# Substitutions in a minibinder against a VOC family protein

A loop phenylalanine stood out on our target, a VOC family protein from Actinomycetes: side chains from two helices of an 89-residue minibinder gathered around it. Every structure and binding outcome here came from prediction, and none was measured.

The target sequence: MFPTTTIFITRYVADHEAAIQWYTDFFGEAASGVPVPNCREWEPRPGVIFQVIEQPDQAGSTTFTFGVEDLAGVRTRLAETSLTEETSWQVKGFDALTYTEYADPEGVRTGLLNISPR

The starting binder: NEEEEEKEELKKELLEFAEKALKQMKKDYKKSGGTDEEEFEYLLFLKGKRLLFLALQQLKQLPAFDKDKDIDEFAEKFQKIVDKVKKDV

Predicted starting complex, target first:
């Protein structure tokens, strides 16, 4: 088990307004975060971020992203497995912000991000 | 072309959105009685990093997105926004 800093649970939807209202009713409160225009976030507990993202061509899908401090170490271990990175990118700045993504056996996108706790 | 124009318009929109969010964070920090400049700069960096990740995830959905060029170019512009918000302390 690698230490996880932040967990993103992301729901992709076509009708953003309807989904926002549904999850507002479900959680009993309005989204506490709007990090980008097409995203609304709830934080049901510290370090767990639930996102509703408007992207019609991926509507109905869910993804998971796990924040880790030692992403390089985790990637080194995963490279010793049969798991294969589907996509990755890195920013030169921001402490080399890096994202990598895997697909589980059902095609569910599962990502890793080098991000610290709040 | 239209795809490149759409990409540049989204970049501008994301940068403006991020600036507003970071400025609001600064206002909230000051309202809560925050005075520790080093603490604020660290929180700003963490928030900036998270916003940059999400902005890049949105930007990469565009057909014109060029992974080898746009990531670092956008991140440099994003860093300028973070620096601007930091200076207004």

That phenylalanine was the target's F94, and it lay between binder helices 2 and 3. Helix 2 also reached the target's W89 and E41, while helix 1 rested on the target loop from V34 to P37. All substitutions were made in the binder.

1. With F to P at position 17 and F to V at position 45, the first variant was predicted to be a far weaker binder than the start. F17, in helix 1, had covered the target's V34 to P37, and F45, in helix 2, had met its F94 and D95. Neither replacement held a steady contact. Proline can also disrupt a helix, but the two effects could not be separated.

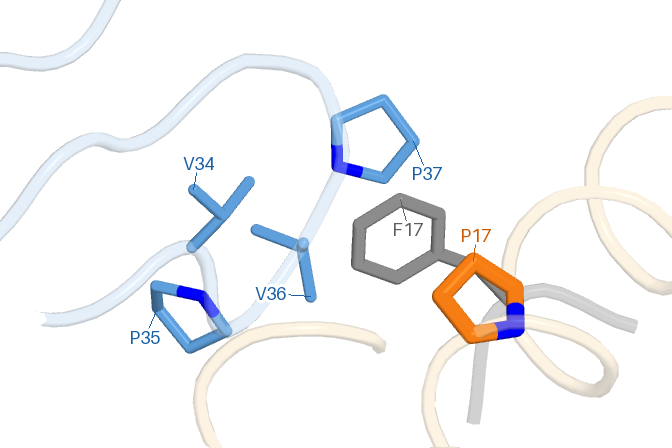
F to P at position 17 beside target V34 to P37, with the old side chain gray, the new one orange and target residues blue. In every panel, a dashed line is a polar contact in that particular model; the description keeps to bonds found in a majority of the models.

2. The prediction for F to D at position 78 was a large loss. The helix 3 ring had rested against the target's F94, whereas aspartate found no stable partner, and the binder's F45 lost F94 too. A carboxylate probably suited this hydrophobic cluster poorly.

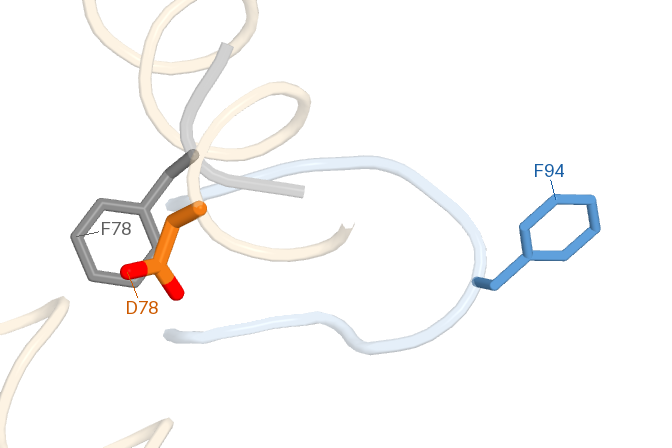
F to D at position 78, with target F94.

3. Under F to R at position 17 and L to I at position 51, the modelled interface became weaker. Of the target's V34 to P37 stretch, arginine kept only P37. In helix 2, isoleucine merely grazed the target's P35, where leucine had packed. Either substitution could have loosened the hold on this loop.

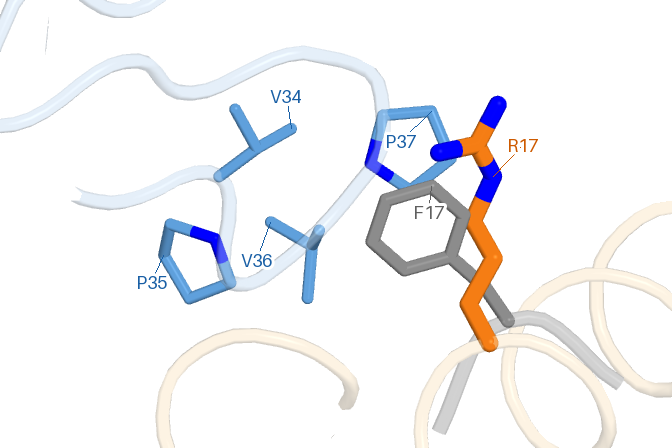
F to R at position 17, with target V34 to P37.

4. Changing F to N at position 45 was expected to leave binding about the same. Packing against the target's F94 and D95 disappeared, while the binder's Y42 gained a hydrogen bond to the backbone of target P117, perhaps in compensation. This ring seemed dispensable, which cast suspicion on the proline in the first variant.

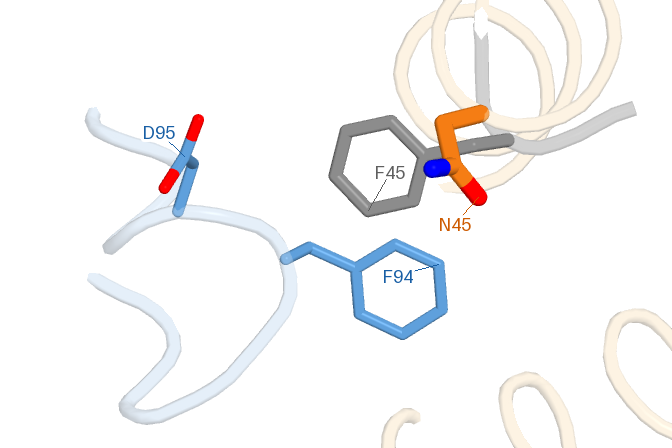
F to N at position 45, with target F94 and D95.

5. L to F at position 46 with F to L at position 53 sent predicted binding far down. In helix 2, L46 had touched the target's R118, and F53 had nestled among its W89, Y99 and L113. The variant could not be placed reliably on the target, so there were no new contacts to interpret.

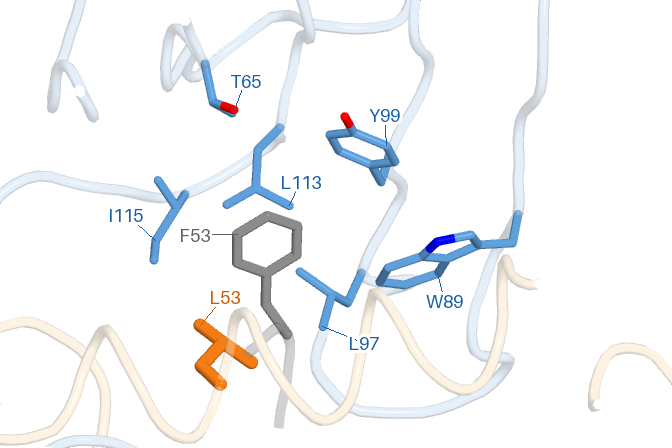
F to L at position 53, laid onto the earlier design's pose, near target W89, Y99 and L113.

6. The variant with F to Y at position 17 and Q to F at position 57 showed reduced binding in the prediction. Tyrosine kept the loop contacts and added a hydrogen bond to the backbone of target V34. In helix 2, phenylalanine exchanged glutamine's hydrogen bond to target W89 for packing against target Y99. That exchange may have been costly, though it was not tested alone.

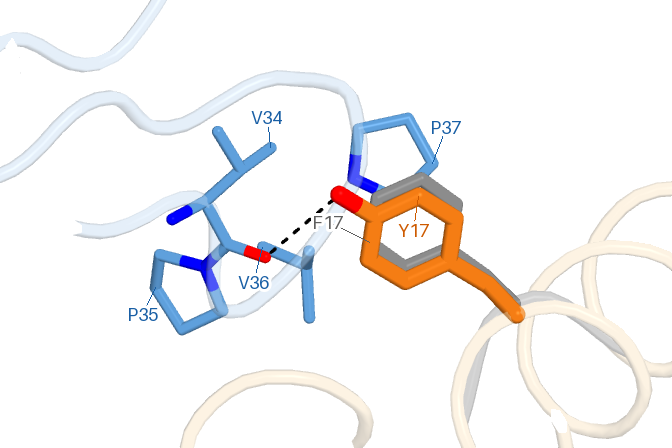
F to Y at position 17, with target V34 to P37.

7. L to M at position 54 made a stronger predicted binder. This helix 2 residue kept its contacts with the target's P35 and V36 and now reached its C39 and Q51, suggesting that the longer, flexible chain filled space leucine had left open. The binder's K49 and Q61 also gained hydrogen bonds. This variant replaced the start as the best design so far.

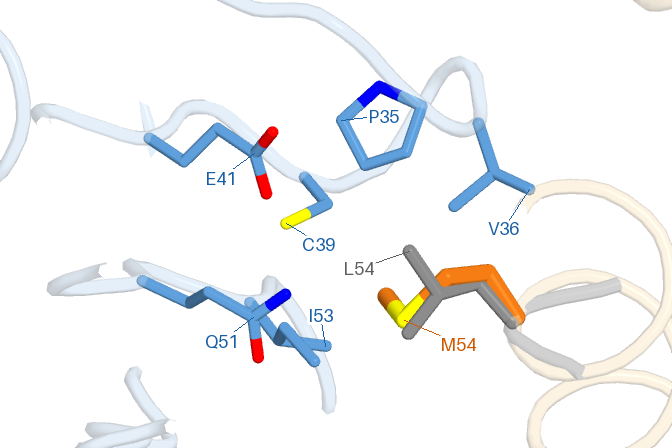
L to M at position 54, with target P35, V36, C39 and Q51.

8. For Y to W at position 42 with R to M at position 50, the computed result was a large loss. In helix 2, Y42 had only skimmed the target's S116 and P117, while R50 had formed a salt bridge with its E41. Methionine offered that carboxylate no polar partner, but with two substitutions and no trustworthy model of the complex, the cause stayed uncertain.

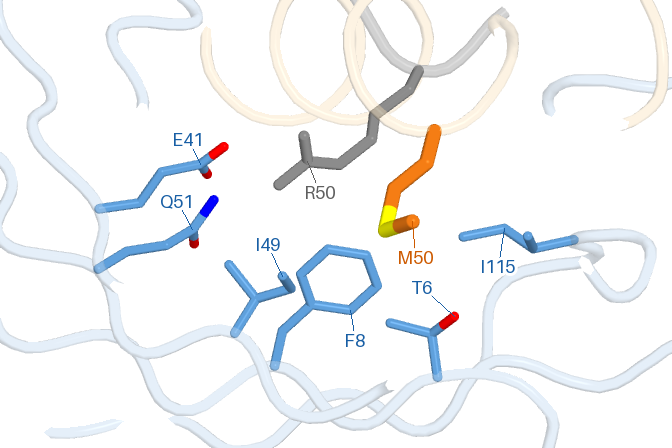
R to M at position 50, with target E41, I49 and I115.

9. With F to L at position 53 alone, the predicted interface became far weaker. Leucine still touched the target's W89 and L113 but no longer its Y99, and the binder's Q57 lost its hold on target W89. The pocket apparently needed the reach and flat face of a ring.

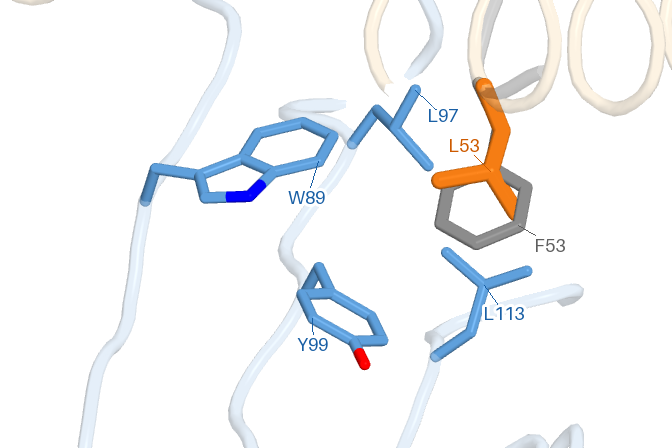
F to L at position 53, with target W89, L97, Y99 and L113.

10. Introducing L to E at position 52 was expected to weaken binding greatly. The helix 2 leucine had fitted against the target's V91, F94 and L97, and glutamate retained only F94. Putting a charge among these nonpolar side chains was the likely problem.

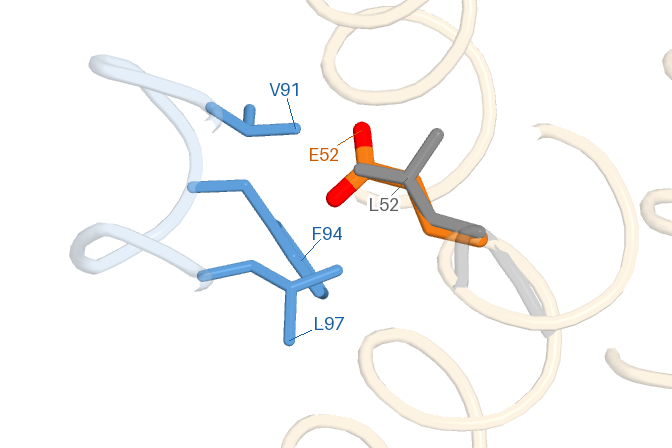
L to E at position 52, with target V91, F94 and L97.

11. Q to N at position 61 left computed binding roughly flat. From helix 2, glutamine had hydrogen-bonded to the target's Q55 and Q58. The shorter amide reached only Q55, so the other bond seemed to matter little. Glutamine stayed.

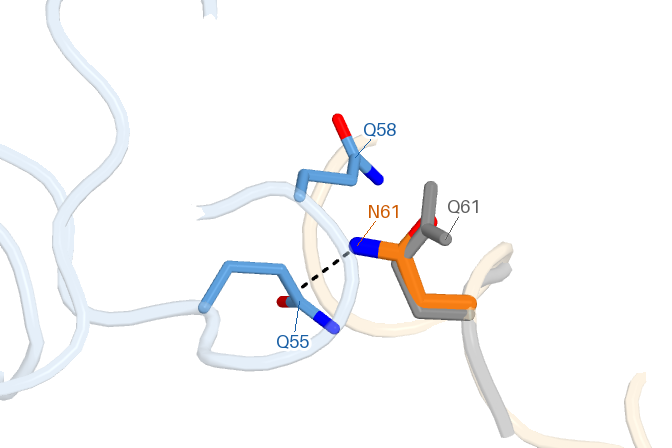
Q to N at position 61, with target Q55 and Q58.

12. The variant with L to K at position 46 and K to V at position 60 showed improved predicted binding. Where leucine had by now only brushed the target's S116 to R118, lysine hydrogen-bonded to the backbone of its P117. Further along helix 2, position 60 made only glancing contact with target W89 before and after. Neither substitution could be credited alone, and both entered the best design so far.

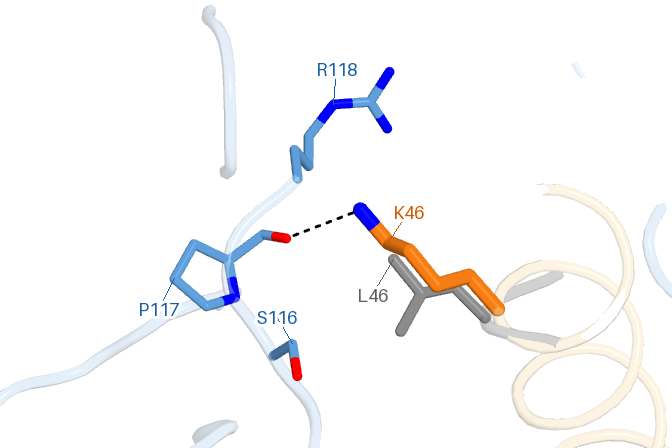
L to K at position 46, with target S116, P117 and R118.

13. V to Q at position 82 gave a weaker modelled binder than the best design so far. Both side chains touched the target's F94 from helix 3, but the binder's F45 lost its packing there, and its K46 and K49 each lost a hydrogen bond to the target backbone. The larger, polar residue may have unsettled the cluster.

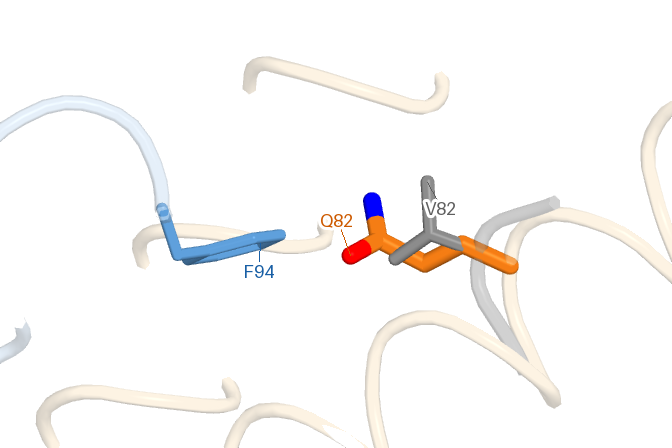
V to Q at position 82, with target F94.

14. The prediction for F to Y at position 53 was essentially no change. Both rings contacted the target's W89, L97, Y99 and L113, consistent with a pocket that favored an aromatic residue and tolerated a hydroxyl. Phenylalanine was retained.

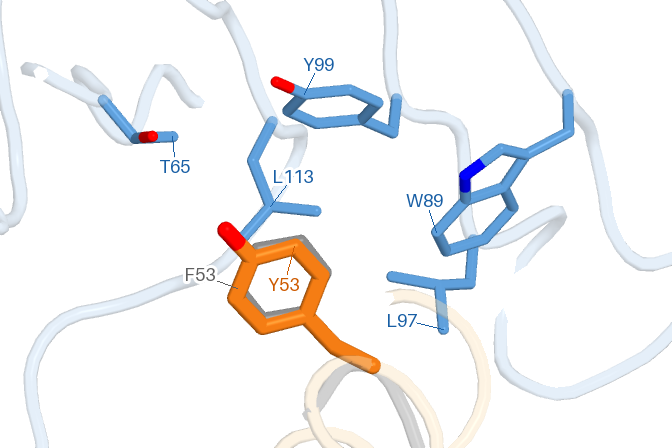
F to Y at position 53, with target W89, L97, Y99 and L113.

15. Under R to Y at position 50, the computed interface grew stronger. Arginine had touched the target's F8 and paired with its E41. Tyrosine lay against the target's F8, P35 and E41 and hydrogen-bonded to its E41 and Q51. A ring with a polar tip apparently more than repaid the lost salt bridge, and it was carried forward.

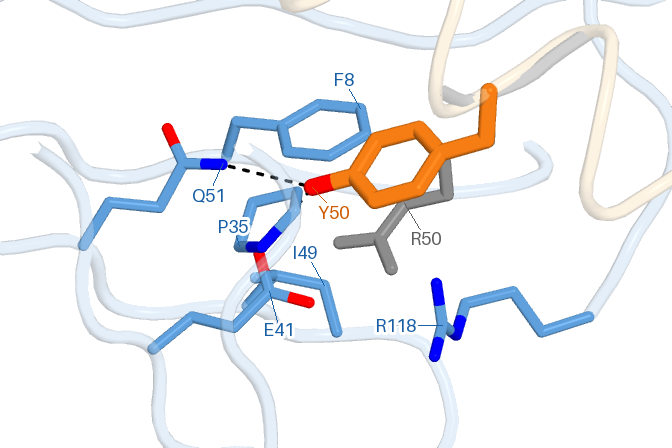
R to Y at position 50, with target F8, P35, E41 and Q51.

16. Combining K to Y at position 49 with F to V at position 53 was expected to make binding far weaker. In helix 2, tyrosine kept lysine's hydrogen bond to the backbone of target N114 and added contacts nearby, but lost the bond to the backbone of target F94. Valine gave up the target's W89 and Y99. That echoed leucine at position 53, although the tyrosine may have contributed.

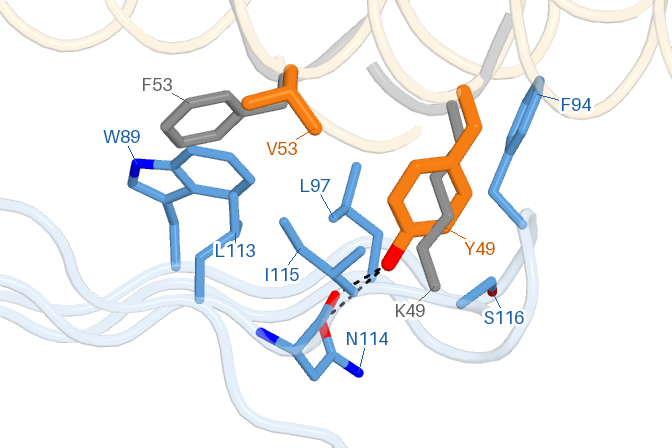
K to Y at position 49 and F to V at position 53, with target W89, F94, L97, L113 and N114.

17. D to N at position 72 brought predicted binding sharply down. The helix 3 aspartate had rested against the target's K92 and hydrogen-bonded to its backbone, while asparagine hardly touched the target's Q90 to K92. Since the two are nearly the same size, the carboxylate itself probably anchored this loop.

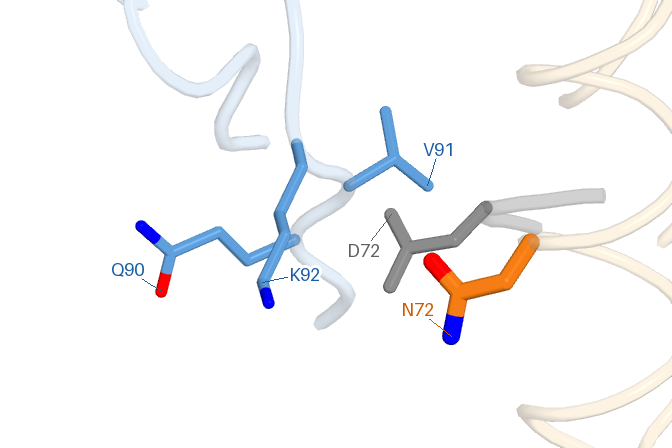
D to N at position 72, with target Q90, V91 and K92.

18. The variant with L to D at position 51 showed about the same modelled binding and was not kept. Leucine had leaned on the target's P35, and aspartate only grazed its P35 and V36. This contact seemed expendable, making arginine at position 17 the likelier cause of the third variant's decline.

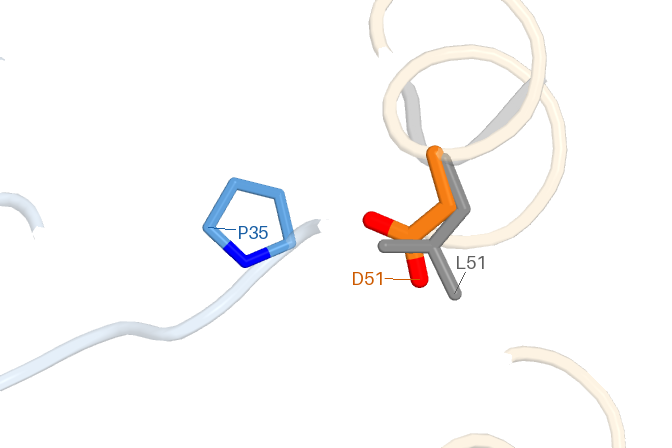
L to D at position 51, with target P35.

The best design overall came from variant 15 and was predicted to bind far better than the start. It carried L to K at position 46, R to Y at position 50, L to M at position 54 and K to V at position 60.

Its sequence: NEEEEEKEELKKELLEFAEKALKQMKKDYKKSGGTDEEEFEYLLFKKGKYLLFMALQQLVQLPAFDKDKDIDEFAEKFQKIVDKVKKDV

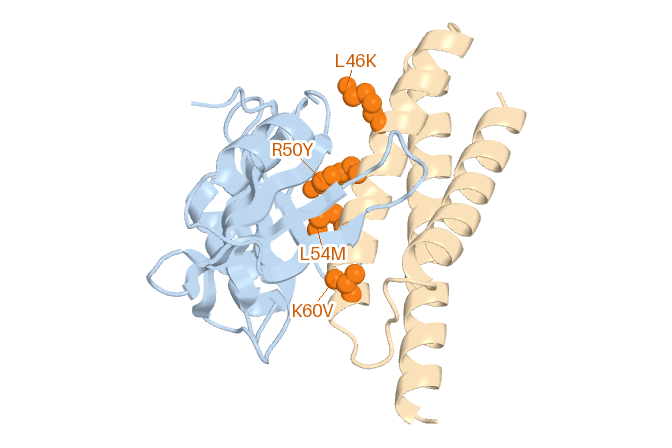
The whole final complex, with the target pale blue, the binder pale orange and the side chains that differ from the start as orange spheres.

So what did this target want? In binder helix 2, the predictions favored phenylalanine or tyrosine at 53 against the target's W89 and Y99, tyrosine at 50 for its E41 and Q51, and methionine at 54 reaching its C39. Around the target's F94 loop, they favored hydrophobic binder residues at 52, 78 and 82, with aspartate at 72. Lysine at 46 and valine at 60 helped as a pair, and phenylalanine at 17 looked worth keeping, though it was never changed alone.

Binder positions 45, 51 and 61 each tolerated a smaller or more polar residue. What the predictions discouraged was replacing the ring at 53 with a smaller aliphatic side chain, putting charge at 52 or 78 or glutamine at 82, and neutralizing the aspartate at 72.